Mutating a minibinder against a halobacterial MarR regulator

The target is a MarR family transcriptional regulator from Halobacteria.

Target sequence: MTDFSDPRPPLPEWILDAYDVLCTHSFNSAANEDSQSIPREEAIEVLCSSDELALEPEDATHAVSRLIERGYFYEVDSELRVTIPEE

Starting binder sequence: SMIYDLYKLVVKYLGFKNIKVKYYPDPEVGYDVIVFIDENGNAVVVWIDKNGDIYIYVDTKNRKVKWTKAGKSAEEFFKKLQ

Computed backbone of the complex, before any changes:
């Protein structure tokens, strides 16, 4: 795993795994990479339904909150927008 | 304050108005995250590491800048966006 191009603050691995799942989901749903976003409620549902993570709703909510607090996402009108490293 | 200095820069160089500011300090690891959202959903996200180095992400109607190291002072970074 390379993190050279990601200057954002560190997070526990299980939360970064959640970030990867959400980024993959939003990328597959976006028309282009510059418009990656996901409704907050959908993000929770994706994390809870992921076979890889199987998060309880409380843990999914916590992971989203931590991702926002550390700048991996930011929220505008209940939409989570992805902050993308240069690479 | 650092936050107020950054606030003034996003107003001056990017024209943000009616800004919502979110501040997420983390004294345990020594990082700060600051988010500026204007009335139109334009955003600047700032990360400041334990050494005081500033990293900036910009997502506005006119400009997207992926995470970029601005160093110790953000003003020169924002000047180049004009």
């Amino acid at each position: 795993m390379t993190d050279f191009s990601d200057p954002r603050p560190p997070l526990p691995e299980w939360i970064l795994d959640a970030y990867d799942v959400l980024c993959t989901h939003s990328f597959n749903s976006a028309a282009n990479e510059d418009s990656q976003s996901i409704p907050r409620e959908e993000a929770i549902e994706v994390l809870c339904s992921s076979d890889e993570l199987a998060l309880e709703p409380e843990d999914a909510t916590h992971a989203v909150s931590r991702l926002i607090e550390r700048g991996y996402f930011y929220e505008v009108d209940s939409e989570l927008r992805v902050t993308i490293p240069e690479e | 304050s650092m936050i107020y200095d950054l606030y003034k820069l996003v107003v001056k160089y990017l024209g943000f108005k009616n800004i919502k500011v979110k501040y997420y300090p983390d004294p345990e690891v020594g990082y700060d995250v600051i988010v500026f959202i204007d009335e139109n959903g334009n955003a600047v996200v700032v990360w400041i590491d334990k050494n005081g180095d500033i990293y900036i992400y910009v997502d506005t109607k006119n400009r997207k800048v992926k995470w970029t190291k601005a160093g110790k002072s953000a003003e020169e970074f924002f000047k180049k966006l004009q």

Every structure and outcome here comes from a computer prediction of the interface, not from an experiment.

What does K66R do in a binder loop, where Lys66 rests against the target's Ile84? Predicted binding is unchanged. Arginine extends the contact to the target's Pro85 and Glu86, but the extra reach brings no clear benefit. The starting design remains the baseline, which is replaced only when a variant beats it.

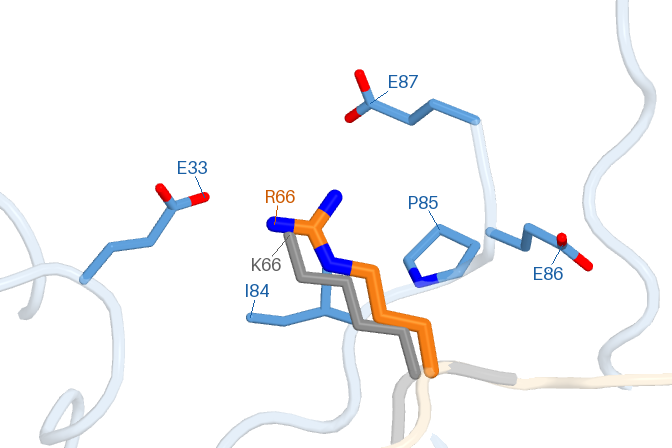
K66R beside the target's Ile84, Pro85 and Glu86, with the old side chain gray, the new one orange and target residues blue. Dashes in these pictures mark polar contacts in a single prediction; the text goes by what most predictions agree on, which may be fewer bonds.

How about D32Y, at a binder strand position where Asp32 has no lasting contact with the target? The mutation is predicted to be harmless. Tyrosine finds no steady partner either, which probably explains why trading a charge for a ring matters so little.

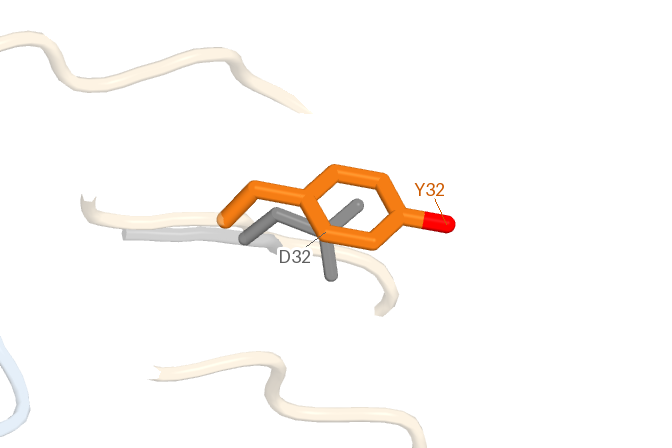
D32Y, with no target residue near enough to be drawn.

What happens with Y24R, given that Tyr24, on the binder's first strand, lies against the target's helical Glu69? This variant underperforms in silico, and the prediction cannot place it reliably on the target. Arginine might seem a natural partner for glutamate, but the flat ring may offer a fit that a flexible chain cannot, and the target's neighboring Arg70 could repel it.

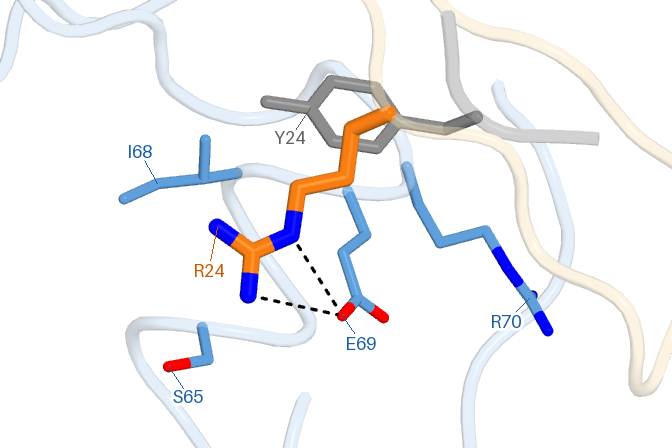
Y24R near the target's Ile68, Glu69 and Arg70.

How does W47F fare, shrinking a binder strand residue that covers the target's Pro7, Arg8 and Pro9? Predicted binding stays level. Phenylalanine reaches the same residues, so a smaller aromatic face appears sufficient for this proline-rich loop. The baseline keeps Trp47.

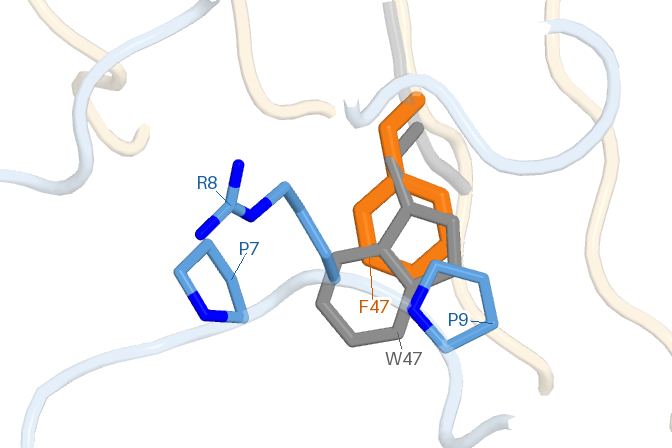
W47F with the target's Pro7, Arg8 and Pro9.

What comes of pairing V45F with K64S? On the binder's strands, Val45 sits against the target's Tyr74, while Lys64 only grazes its Asp34 and Ser35. The pair is predicted to weaken binding severely, and no dependable binding arrangement emerges. A ring crowding the space beside Tyr74 is a plausible cause, although the two mutations cannot be separated here.

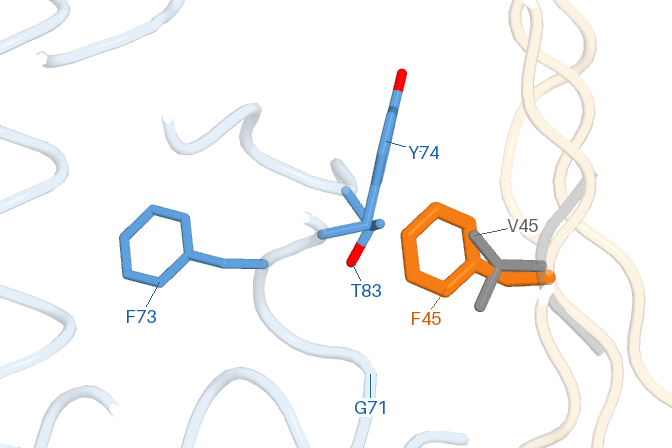
V45F overlaid on the earlier design's pose, among the target's Gly71, Phe73, Tyr74 and Thr83.

And K64R alone, at that same glancing contact with the target's Asp34 and Ser35? It makes no real difference to predicted binding. Arginine just brushes the target's Asp34 and Ile84, suggesting that this position is peripheral.

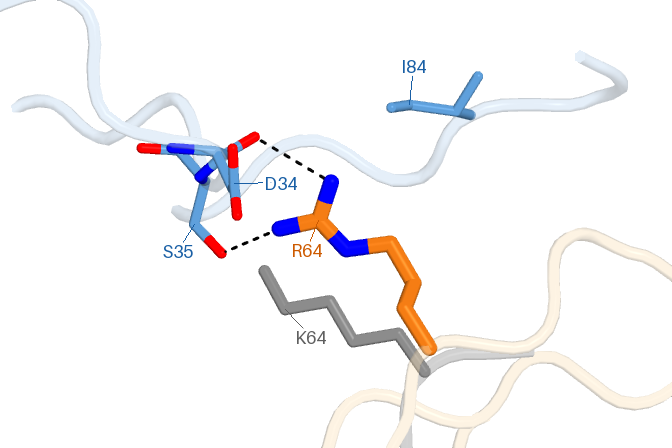
K64R near the target's Asp34, Ser35 and Ile84.

What does Y31L do on the binder's second strand, where Tyr31 leans on the target's Pro9 and Pro10? The variant performs on a par with the baseline in silico. Leucine keeps Pro9 and lets go of Pro10, so a modest nonpolar contact seems able to stand in for tyrosine.

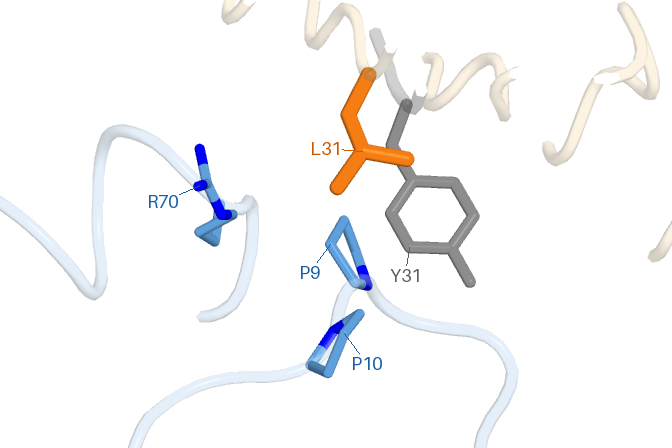
Y31L with the target's Pro9, Pro10 and Arg70.

What is the effect of Y55F, removing the hydroxyl from a binder strand residue that meets the target's Pro7? Predicted binding is unchanged. Phenylalanine holds the same contact, which suggests the ring does the work, as is common against proline. Tyr55 stays.

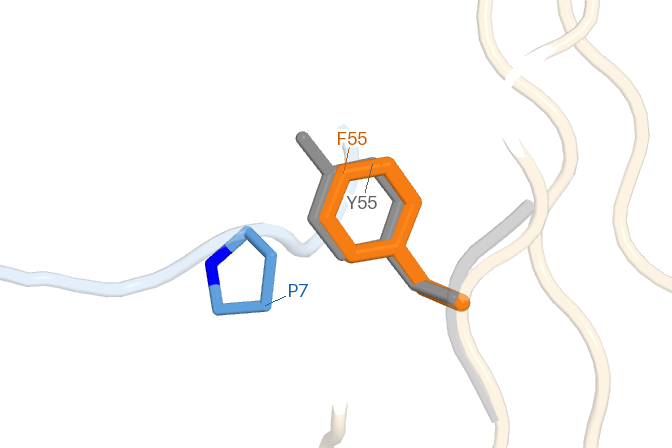
Y55F beside the target's Pro7.

How do I37R and G41I behave together? The binder's Ile37 contacts Tyr74 and Val76 on a target strand, and its Gly41 makes a backbone hydrogen bond to the target's Arg81. Predicted binding is reduced. Arg37 retains Val76 but loses Tyr74, and Ile41 only skims Arg81, without the hydrogen bond. Either loss could matter, and a branched residue may be unable to adopt glycine's backbone shape.

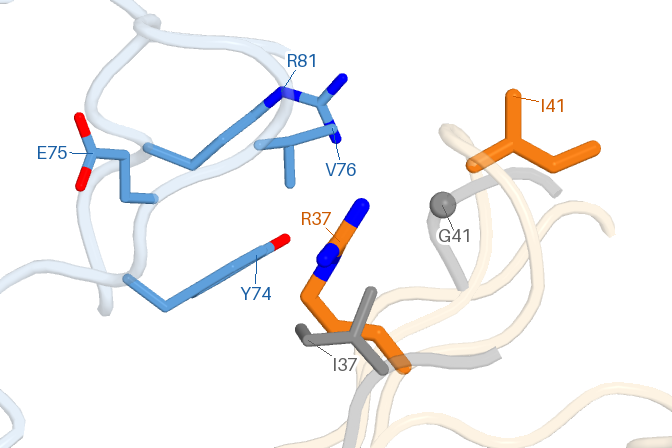
I37R and G41I with the target's Tyr74, Glu75, Val76 and Arg81.

What about V45Y with K66L, replacing the binder residues that touch the target's Tyr74 and Ile84, respectively? This variant is predicted to bind far more weakly, and its position on the target becomes uncertain. Both variants with a ring at binder position 45 fare this way despite different companion mutations. That points to a shortage of room beside Tyr74, though neither isolates the effect.

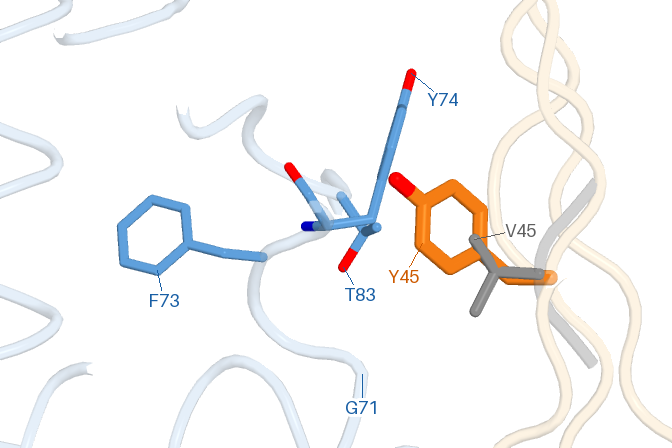
V45Y overlaid on the earlier design's pose, among the target's Gly71, Phe73, Tyr74 and Thr83.

What happens with Y31F, which takes only the hydroxyl off the binder's ring at the target's Pro9 and Pro10? Predicted binding is improved, and this variant becomes the baseline. Phe31 now touches the target's Pro7, Arg8, Pro9 and Arg70. Nearby, the binder's Val29 picks up Pro9, while its Trp47 trades Pro9 for Gly71. Without a hydroxyl to keep solvated, the ring may settle more snugly between the target's loop and helix, spanning a gap that leucine does not.

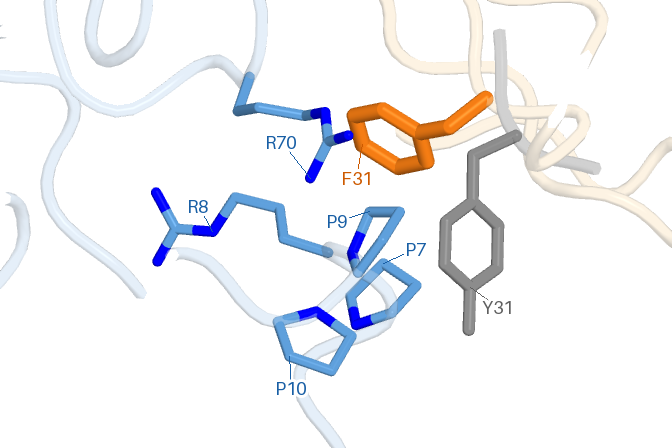
Y31F with the target's Pro7, Arg8, Pro9, Pro10 and Arg70.

How does Y57L fare on a binder strand, where Tyr57 now contacts the target's Tyr74, Thr83 and Ile84? It is predicted to be harmless but no help, and is set aside. Leucine keeps Tyr74 and Thr83 and gives up Ile84. The binder's Trp47 gains Thr83 while its Phe31 loses Arg70, so the rearrangements may roughly cancel.

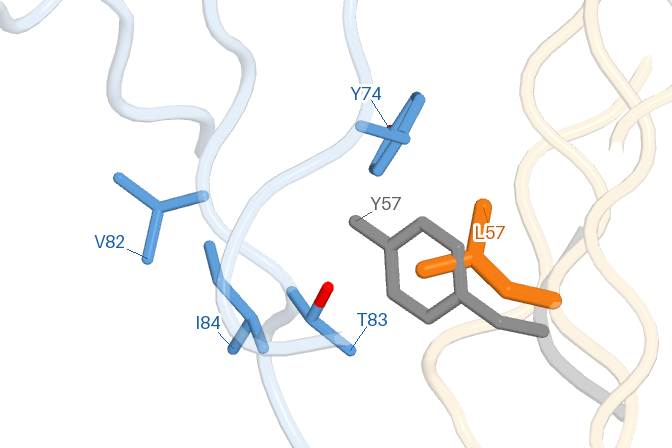
Y57L with the target's Tyr74, Val82, Thr83 and Ile84.

What does D26L do, given that Asp26 on the binder's first strand forms a salt bridge with the target's Arg70? The mutation is predicted to weaken binding. Leucine touches Pro9 and Arg70 but cannot pair with a charge, and the binder's Phe31 slips away from Pro7 and Arg8. Nonpolar contact seems a poor replacement for the salt bridge.

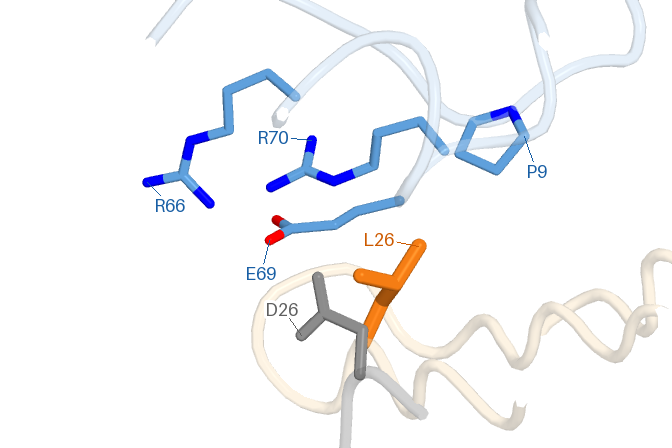
D26L near the target's Pro9, Arg66, Glu69 and Arg70.

What if Y57L and K66R come together? In the baseline, the binder's Tyr57 meets the target's Tyr74, Thr83 and Ile84, and its Lys66 runs along Ile84, Pro85 and Glu86. The combination outperforms in silico, and both mutations join the baseline. Leu57 again touches Tyr74 and Thr83, while the binder's Arg66 keeps lysine's contacts and adds salt bridges to the target's Asp34 and Glu87.

Since Y57L alone does nothing for the same baseline, those bridges are a likely source of the gain. Yet K66R is neutral in the starting design, so arginine seems to need the setting provided by Leu57, Phe31 or both.

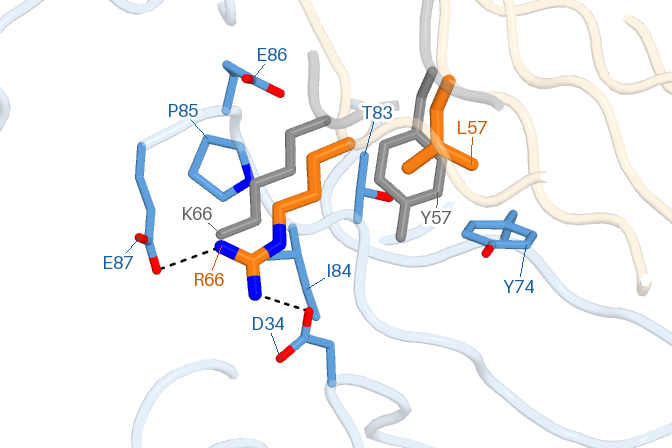
K66R and Y57L with the target's Asp34, Tyr74, Thr83, Ile84, Pro85, Glu86 and Glu87.

What about W67M, next along the binder's loop? Trp67 touches the target's Asp6, Pro7, Thr83, Ile84 and Pro85, and its backbone hydrogen-bonds to the backbones of Ile84 and Glu86. The variant is predicted to bind more tightly and takes over as the baseline. Methionine preserves the backbone pairing and nestles against Pro7, Arg8 and Thr83. The binder's Val33 also reaches the target's Arg70, and its Trp47 gains a hydrogen bond to that residue's backbone. A slimmer, more flexible side chain may let the surrounding surfaces seat better.

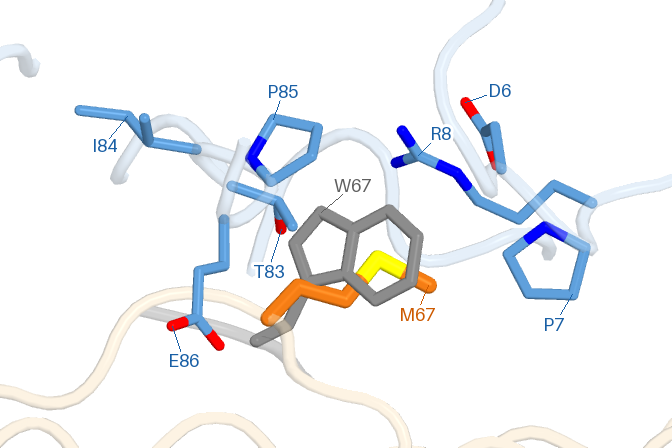
W67M with the target's Asp6, Pro7, Arg8, Thr83, Ile84, Pro85 and Glu86.

How does D26E affect things, lengthening the binder's acid that pairs with the target's Arg70? Predicted binding holds steady, so Asp26 remains. Glutamate bridges to both Arg66 and Arg70 of the target, but also comes close to its Glu69. The added attraction and repulsion may offset each other.

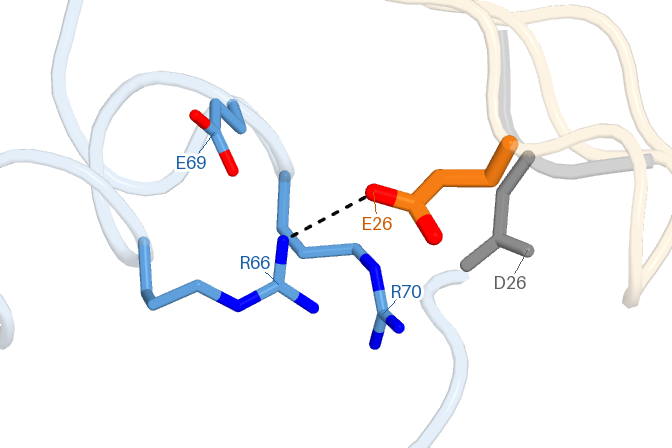
D26E with the target's Arg66, Glu69 and Arg70.

What follows from K22R together with I37D? The binder's Lys22 hydrogen-bonds to the backbone of the target's Glu75, and its Ile37 rests on Val76. The pair is predicted to be harmless, and is not carried forward. Arg22 keeps the hydrogen bond, and Asp37 still touches Val76. It also sits near the like-charged Asp77 of the target, a cost perhaps balanced by a new salt bridge from the binder's Lys20 to that residue.

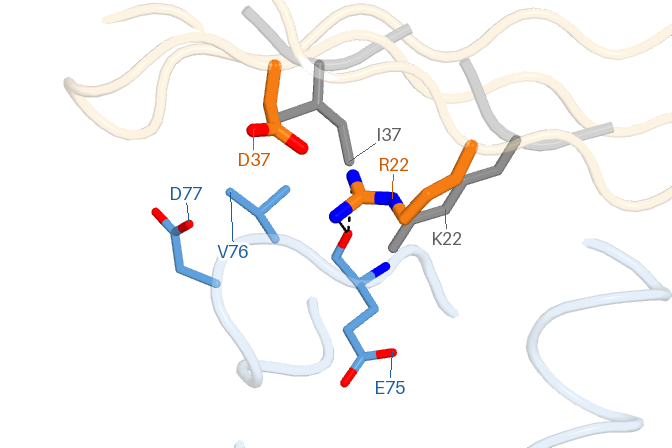
I37D and K22R with the target's Glu75, Val76 and Asp77.

What does F31Y do, putting the hydroxyl back on the binder ring that meets the target's Pro7, Arg8, Pro9 and Arg70? It is predicted to be harmful, so Phe31 stays. Tyrosine holds only Arg8 and Pro9, and farther off the binder's Thr68 loses its hydrogen bond to the target's Glu86. The reversal supports the idea that this site prefers a wholly nonpolar ring.

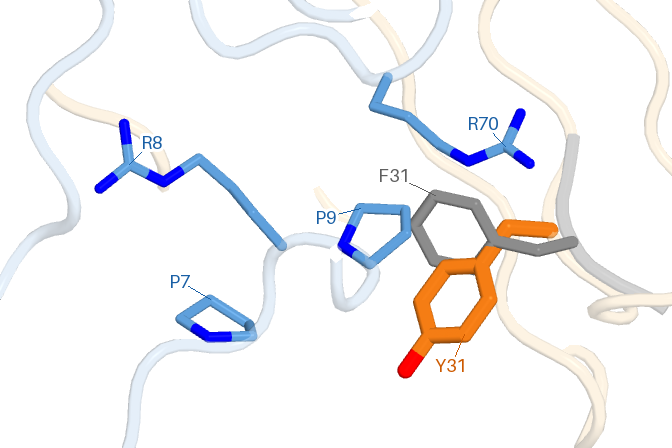
F31Y with the target's Pro7, Arg8, Pro9 and Arg70.

How does V35W fare on the binder's second strand, where Val35 makes only faint contact with the target's Tyr74? This variant underperforms in silico and is dropped. Tryptophan reaches the target's Ile68, Tyr74 and Glu75, but the binder's Lys22 loses its hydrogen bond to the Glu75 backbone. The bulky ring may gain its contacts by displacing a more useful one.

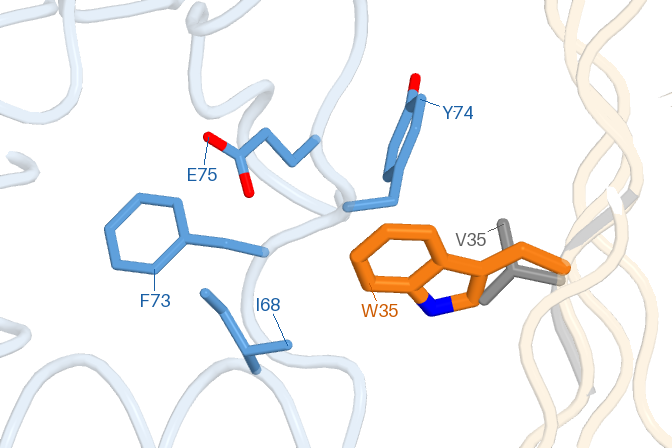
V35W with the target's Ile68, Phe73, Tyr74 and Glu75.

The best design overall carries Y31F, Y57L, K66R and W67M. It is predicted to bind far more tightly than the starting design, with a confidently modelled interface.

Final binder sequence: SMIYDLYKLVVKYLGFKNIKVKYYPDPEVGFDVIVFIDENGNAVVVWIDKNGDIYILVDTKNRKVRMTKAGKSAEEFFKKLQ

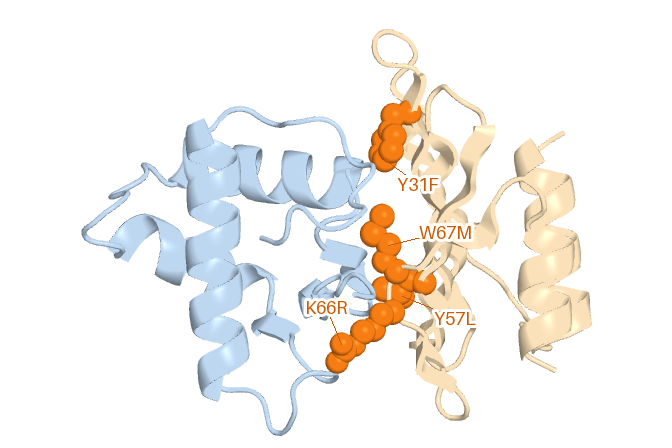
The final complex, with the target pale blue, the binder pale orange and side chains that differ from the start shown as orange spheres.

The predictions favor a binder that covers the target's Pro7, Arg8 and Pro9 with largely nonpolar side chains. Phenylalanine does best of those tried at binder position 31, and methionine beats tryptophan at 67. Positions 47 and 55 hold aromatic rings, and both accept phenylalanine. Along the target's helix, the preference is for tyrosine over arginine at binder position 24 and for an acid at 26 to meet Arg70.

Around the target's Tyr74, the predictions favor compact side chains: valine at binder positions 35 and 45, with leucine fitting at 57. At the target's tail, the preferred design pairs the backbone of binder residue 67 with Ile84 and Glu86, while arginine at 66, in company with Leu57 and Phe31, reaches an acidic patch that includes the target's Asp34. It also keeps the hydrogen bonds from the binder's Lys22 and Gly41 to the target's Glu75 and Arg81.

The changes to avoid, by these predictions, are a hydroxyl on the ring at binder position 31, loss of the charge at 26, the combination of I37R and G41I, and large rings at 35 and probably 45. Touching more of this target is not enough, and the added contacts that seem to count are those that leave the key hydrogen bonds and salt bridges in place.